# Mutational analysis of a minibinder against a Vibrio Fis family regulator

The target was a Fis family transcriptional regulator from Vibrio.

Target sequence: MKKSDKKLDNQIRTELTELCDFATETCEGFTWLTHLVDYSRFPSSLKIVFVFDTNTNLVSFSDSTAEQELMRQLAKQLSFINITPKELLSHVRYDTEEACSNEHQGKWAKRLS

Starting minibinder: EEEEEEKGRLYLKAFGITMPVEDENGKDYVDFYAEYYIDDDMSEEEIEKILDELDEEMQEFFKKARELQ

Computed backbone of the complex, before any changes:
């Protein structure tokens, strides 16, 4: 990874840490988040995955006020990236530990690939 | 290119996890970070090996993170 890509990724990780703090306080069942990126295809390759503990909690979160707030916060934290807020939503995925355990035996790298 | 159409397009150069934990002082975070390269020319077997190794590292990370909770 190039030095400029590492600096960019460090900035993304800093912003995502603050987003993680926000999600922990706002979104019941949220456990962790991850980002995946290929810096040779940035920003189109950027993916952000919010992981919840159970499918039930993710269903409750979907289309909720909490989801709207989380997406507004995401757009704020990543405003330094040249992506419109609406386009940024297409880079977001949701998942659960329950689903990964049932479908991929807890193997997240394979599930998210 | 036809032989590799199933999953050959995902590039994963950086993979980061941010996970909240709690300690005696309140909230804290642990993170995991990996850098590796997958391109369209890799076979499914090469990609699967890379992903298997990454999953082993992630399982160790999650095990350690859960000890902090």

All structures and effects on binding described here were computed, and are best read as plausible estimates rather than measurements.

## Helix and sheet contacts

The first candidate, D55→V in the binder's helix, came out behind the starting design in predicted affinity. D55 had lain against target K107 and A109 and hydrogen-bonded to the backbone of W108, A109 and K110, whereas valine only grazed A109. New contacts from the binder's first strand apparently could not replace a carboxylate suited to capping the start of a target helix. The starting design remained the parent sequence, the best so far and the basis for the next mutation.

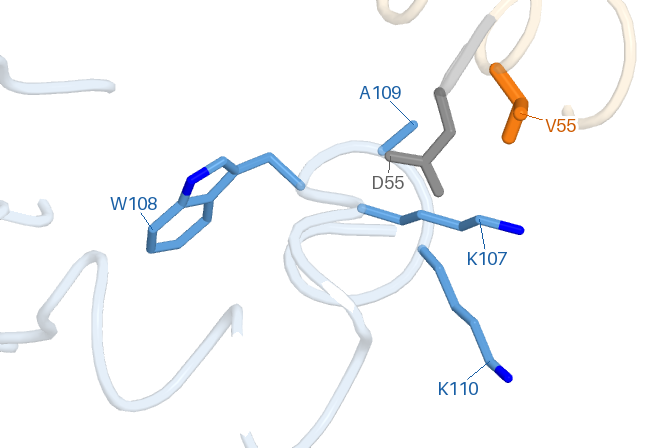
D55→V beside target K107, W108, A109 and K110, with the old side chain in gray, the new one in orange and target residues in blue. Here and below, any dashes link polar atoms that lie close in one sampled model; the text goes by what most predictions agree on, which may be fewer bonds.

Y29→V, in the binder's second strand, brought neither gain nor loss in predicted binding and was not kept. Tyrosine had covered target T17, C20 and D21 and hydrogen-bonded to D21, while valine merely brushed T17 and D21. Binder K27 also lost its salt bridges to target D21 and E25, suggesting that this polar patch contributed little.

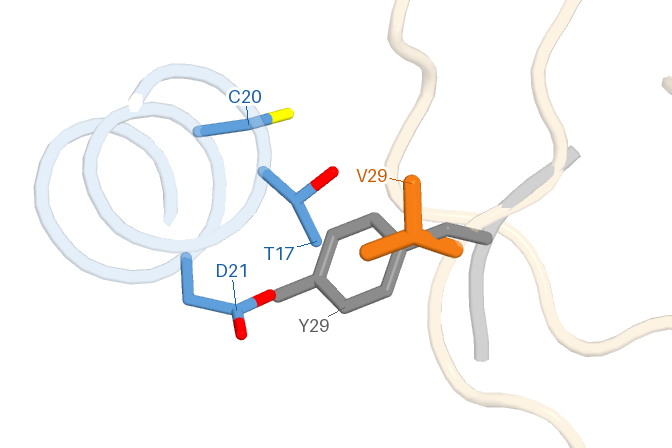
Y29→V with target T17, C20 and D21.

With P20→G in the binder's first strand, the target was predicted to be engaged far worse than by the parent sequence. Proline had nestled against target C20, T31 and W32, and the variant could not be placed reliably. Glycine probably sacrificed both a nonpolar contact and backbone rigidity.

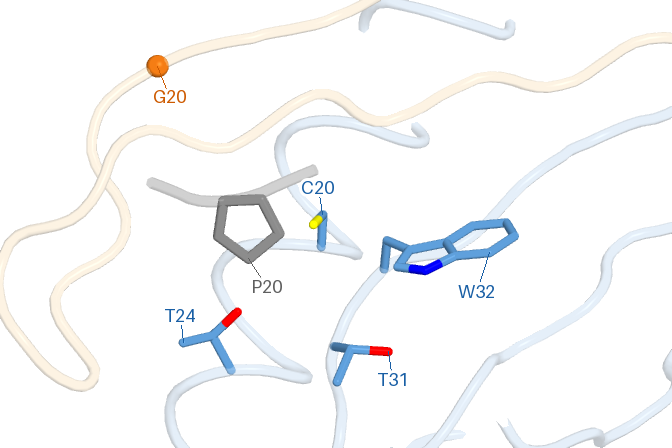
P20→G laid onto the parent's pose, with target C20, T24, T31 and W32.

The model indicated that A14→D strengthened the interface, and this candidate became the parent sequence. Like alanine, aspartate contacted target Y39 and formed a backbone hydrogen bond with V37, but it also reached M1. That extra reach may have helped, although the like charge of target D9 lay close by, and the contacts did not fully explain the gain.

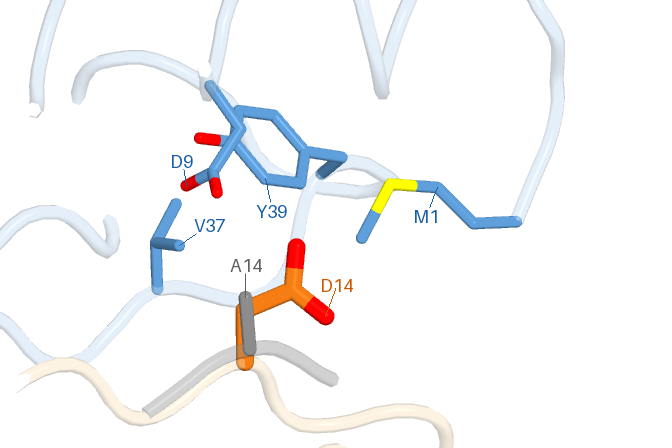
A14→D with target M1, D9, V37 and Y39.

Given V30→F, the model expected greatly diminished binding. V30, in the binder's second strand, had no consistent contact with the target, yet the variant lacked a dependable binding mode. The interface contacts offered no explanation, though the bulky ring might have disturbed the binder's own fold.

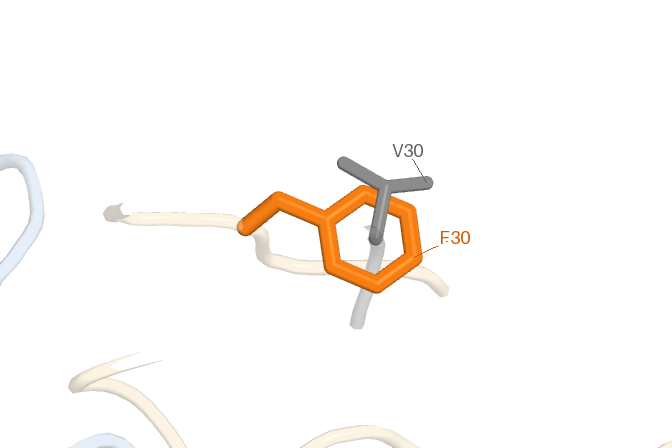
V30→F laid onto the parent's pose, with no target residue close enough to be drawn.

The M19→E variant's predicted affinity was far lower than that of the parent sequence. Methionine, in the binder's first strand, had rested on target W32, and with glutamate no convincing complex emerged. A charged group was presumably a poor partner for the broad, largely nonpolar indole ring.

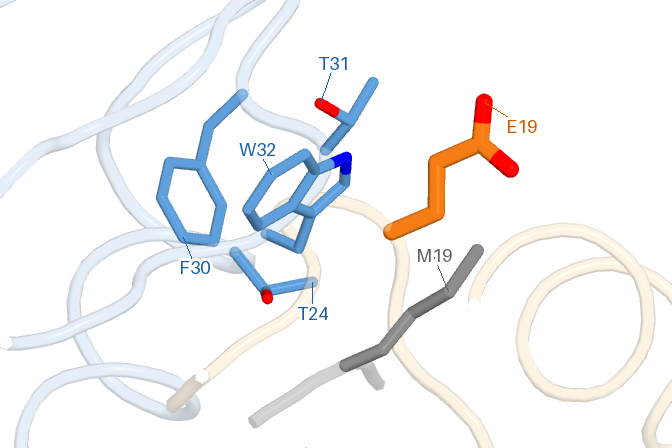
M19→E laid onto the parent's pose, with target T24, F30, T31 and W32.

## The binder's helix and the flanks of its sheet

D55→E came out far behind the parent sequence in computed affinity. The hydrogen bonds from binder D55 to the backbone of target W108, A109 and K110 gave way to an uncertain placement of the whole binder. Since the charge was conserved, the site appeared to require the shorter reach of aspartate as well.

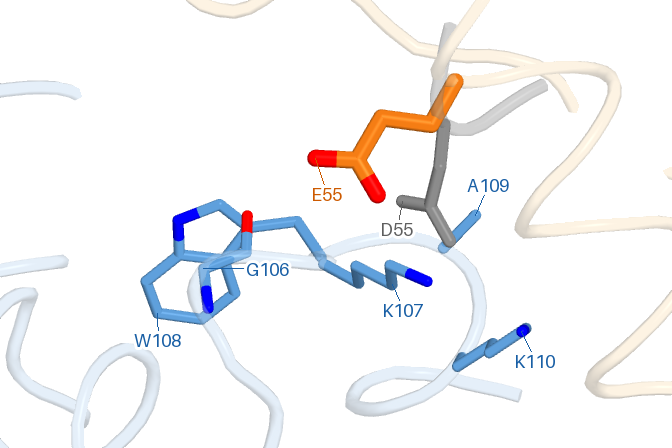
D55→E laid onto the parent's pose, with target G106 through K110.

Y33→L was predicted to bind much worse and was dropped. In the parent sequence, this second-strand tyrosine lay along target R13 and hydrogen-bonded to it, whereas the leucine variant had no well-defined position on the target. Leucine offered neither a hydroxyl nor an aromatic face, either of which could have suited arginine.

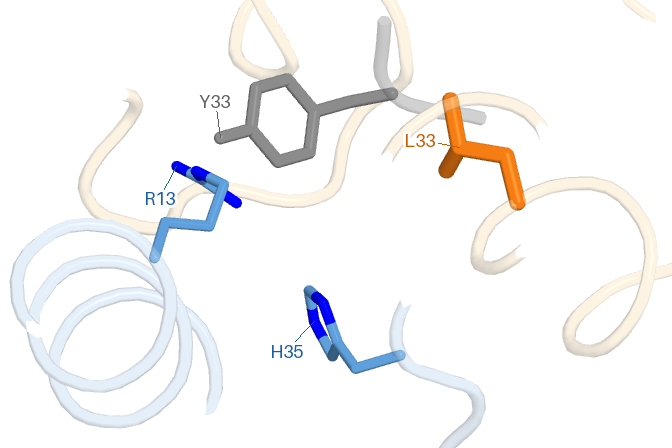
Y33→L laid onto the parent's pose, with target R13 and H35.

With I17→M + Y33→H, modelled engagement of the target was worse than with the parent sequence. Methionine kept the first-strand contact with target W32 and added T34, but histidine lost the tyrosine's interactions with R13 and only skimmed D9. That loss was a plausible cause, although the two mutations were not separated.

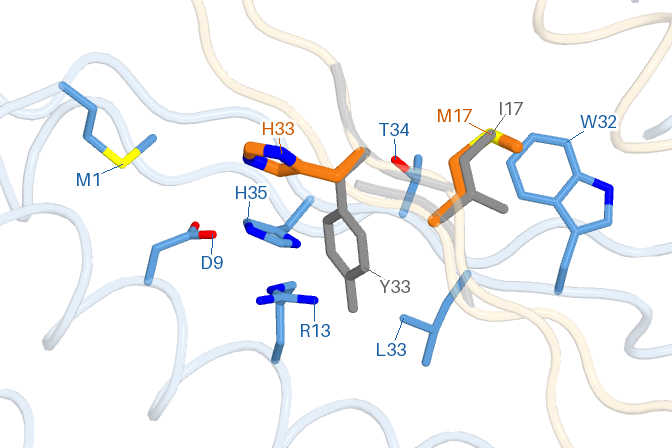
I17→M + Y33→H with target residues including D9, R13, W32 and T34.

According to the model, Y36→F + M58→Y greatly weakened the interface. Binder position 36 lost a marginal contact with target S113, while the helix tyrosine still met target W108 and A109, as methionine had. However, binder D55 lost its hydrogen bond to the target K110 backbone, and binder F62 parted from target W108. The larger residue at 58 may have displaced its neighbours, but neither mutation was tested alone.

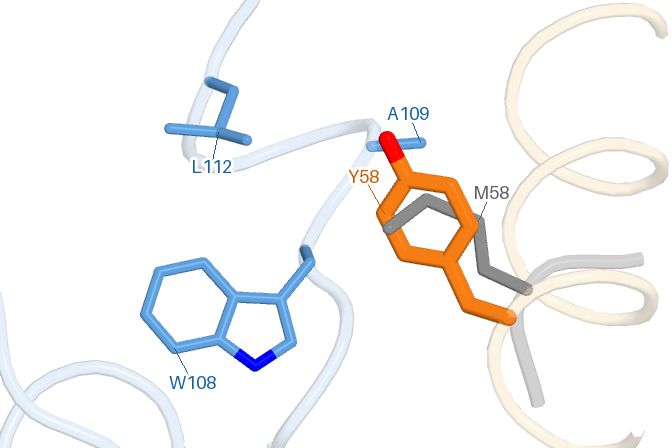
M58→Y with target W108, A109 and L112.

Given I17→Q + D52→E, expected binding was sharply diminished. Binder I17 had leaned on target W32 and binder D52 had formed a salt bridge with target K110, but the variant could not be positioned with confidence. Either a polar amide beside the tryptophan or a lengthened acidic side chain could have been responsible.

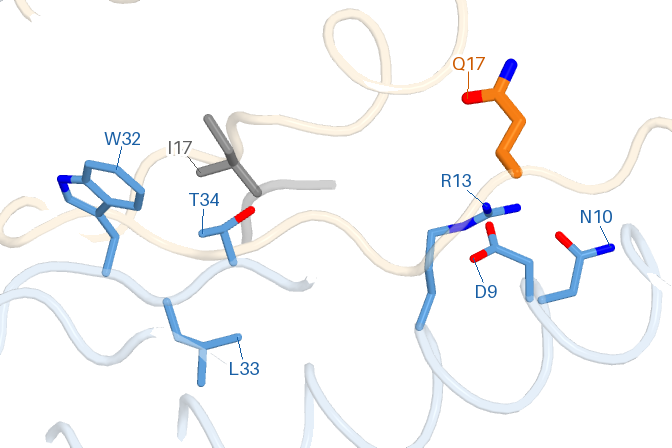
I17→Q laid onto the parent's pose, with target residues including W32, L33 and T34.

Affinity also seemed, by prediction, far lower for K27→N + D55→F, and no trustworthy complex was obtained. Asparagine removed the charge with which the binder's loop had paired with target D21 and E25, and phenylalanine removed the group that bonded to the target backbone at W108 through K110. The earlier single mutations made D55 the likelier cause, without excluding a role for K27.

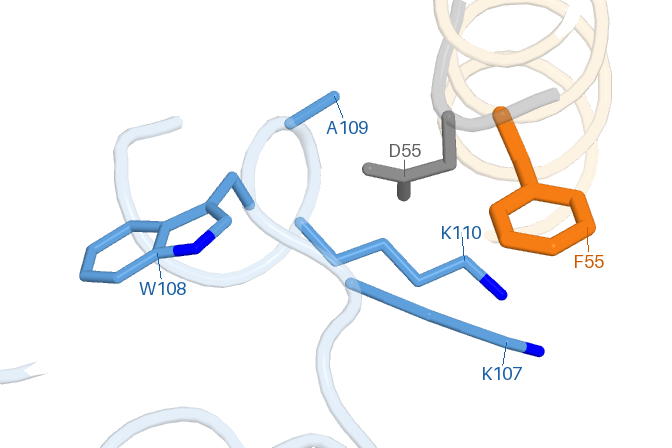
D55→F laid onto the parent's pose, with target K107, W108, A109 and K110.

Set against the parent sequence, D55→I came out far behind in predicted affinity, and its placement was unresolved. Like valine, isoleucine had no side-chain atoms able to accept hydrogen bonds from the backbone of target W108, A109 and K110. Every replacement tried was thus consistent with a need for a short, polar side chain here.

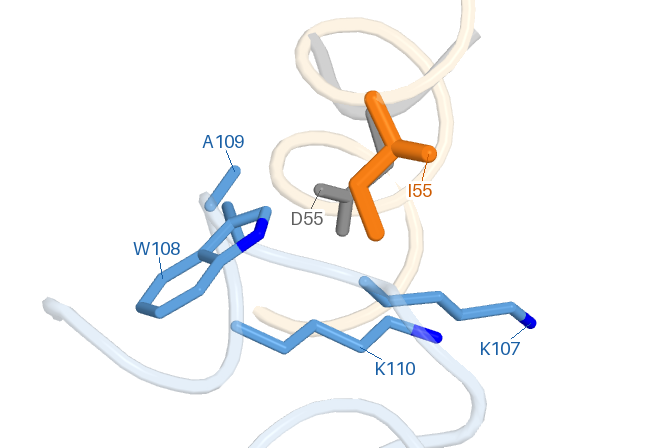
D55→I laid onto the parent's pose, with target K107, W108, A109 and K110.

## The paired strand and the target's tryptophans

T18→I + M19→F was predicted to bind better and was retained as the parent sequence. Threonine had contacted target C20; isoleucine contacted L16, T17, C20 and L33 while preserving the backbone pairing with L33. Phenylalanine took over the methionine's place on target W32. Fuller nonpolar burial and an aromatic partner for tryptophan were both plausible benefits, though credit could not be assigned to either. The gain came even though binder K27 lost its salt bridge to target D21 and binder Y33 no longer lay against target R13.

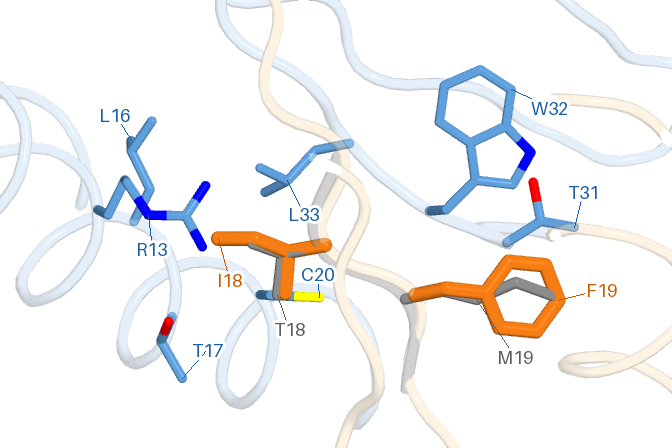
T18→I + M19→F with target residues including L16, T17, C20, W32 and L33.

With I17→V in place, the target was predicted to be engaged about as well as before, and isoleucine was kept. Both side chains met target W32 and T34. Valine preserved the nonpolar, β-branched character that suits a strand, so the extra carbon of isoleucine appeared dispensable.

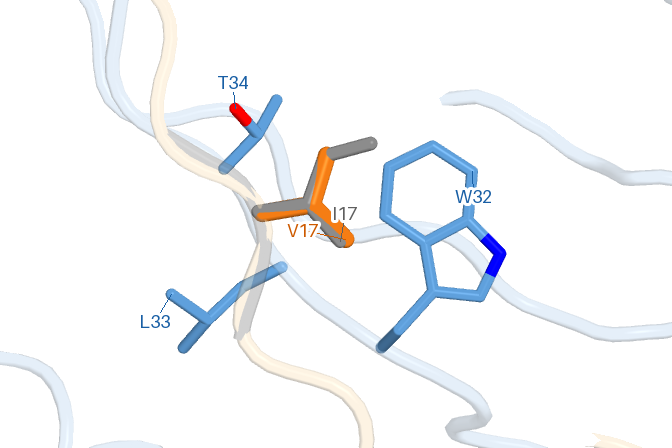
I17→V with target W32, L33 and T34.

The model indicated that F62→D severely weakened the interface. From the binder's helix, phenylalanine had bridged target W32 and W108. Aspartate lost those contacts and sat near the like charge of target E97, so lost burial and repulsion probably acted together. Renewed contact between binder Y33 and target R13 did not compensate.

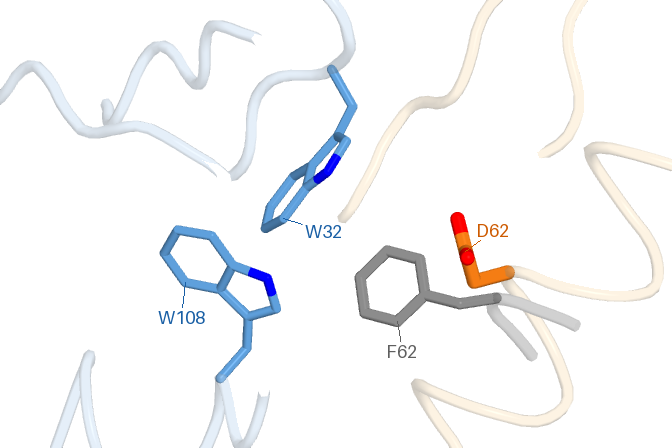
F62→D with target W32 and W108.

Given D14→I, the model expected improved binding, and this candidate became the parent sequence. In the preceding complex, aspartate had contacted target V37 while lying close to D9. Isoleucine kept the backbone hydrogen bond to V37, lay against both V37 and Y39, and removed the like-charge pairing. The progression from alanine through aspartate to isoleucine suggested that this site rewarded a larger side chain, preferably an uncharged one.

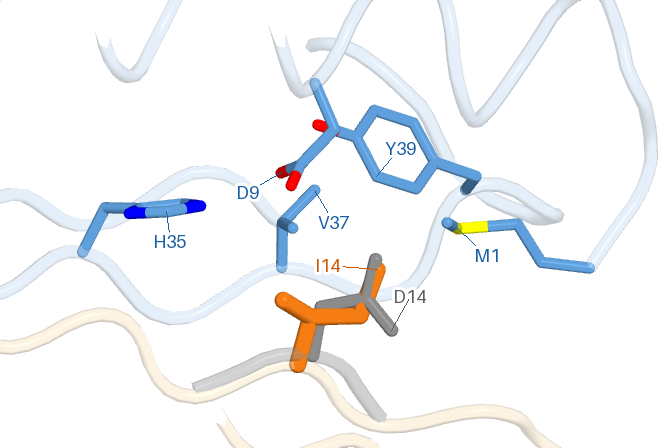
D14→I with target M1, D9, H35, V37 and Y39.

The predicted affinity of G16→A + V30→F was lower than that of the parent sequence. Alanine preserved the glycine's backbone hydrogen bonds to target T34 and H35 and added contacts with R13 and H35, but binder I17 lost its hydrogen bond to T34. Position 30 made no lasting target contact with either side chain. Because V30→F alone had been harmful in an earlier parent sequence, the decline could not be pinned on alanine.

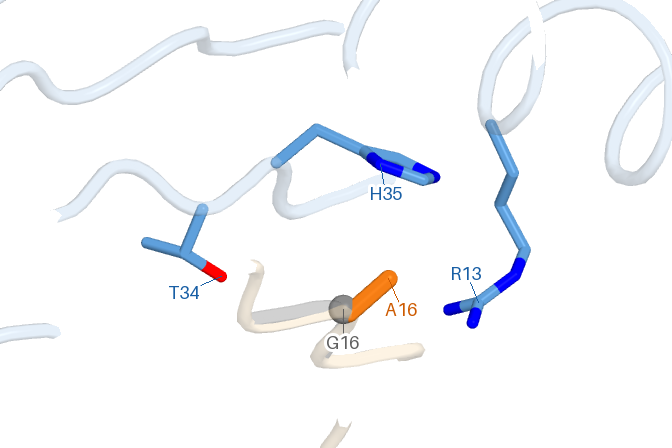
G16→A with target R13, T34 and H35.

I17→V, applied to the current parent sequence, came out about even in computed affinity and was not adopted. Valine reproduced the isoleucine's contacts with target W32 and T34, including the hydrogen bond to T34. Binder M58 lost contact with target W108 at no evident cost.

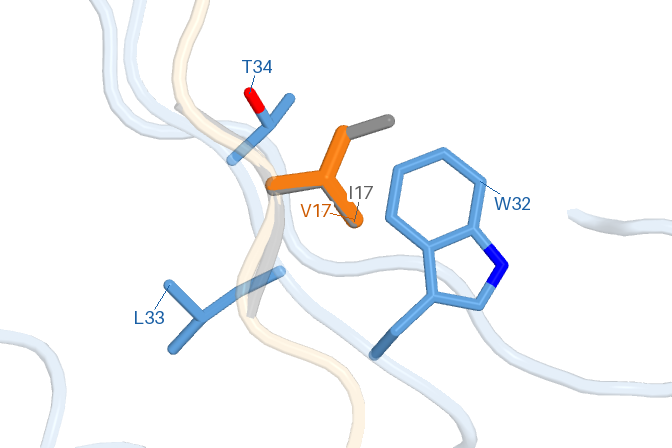
I17→V with target W32, L33 and T34.

## The preferred interface

The best design carried A14→I (by way of aspartate) + T18→I + M19→F. It was predicted to bind far better than the starting design, with a confidently modelled interface.

Final sequence: EEEEEEKGRLYLKIFGIIFPVEDENGKDYVDFYAEYYIDDDMSEEEIEKILDELDEEMQEFFKKARELQ

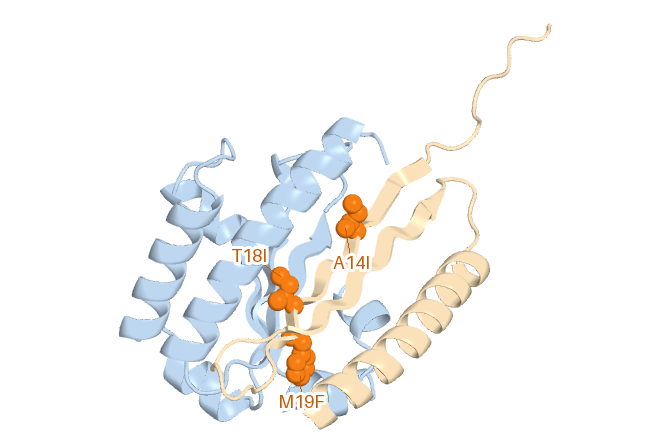
The whole final complex, with the target in pale blue, the binder in pale orange and side chains that differ from the start as orange spheres.

The predictions favored a binder strand paired through its backbone with target L33, H35 and V37 and lined with nonpolar side chains. They favored isoleucine at binder position 14, against target V37 and Y39, and isoleucine or valine at 17, against target W32 and T34. Isoleucine at 18 and phenylalanine at 19 were favored as a pair, the first reaching target L16, T17, C20 and L33 and the second W32. Binder P20 and Y33 were best retained, whereas Y29 tolerated valine.

In the binder's helix, the predictions favored aspartate at 55, bonded to the target backbone at W108 through K110, and phenylalanine at 62, spanning target W32 and W108. They argued against lengthening D55 or making it nonpolar, placing acidic residues at binder positions 19 or 62, replacing P20 with glycine, and introducing phenylalanine at position 30, even though it lay away from the target.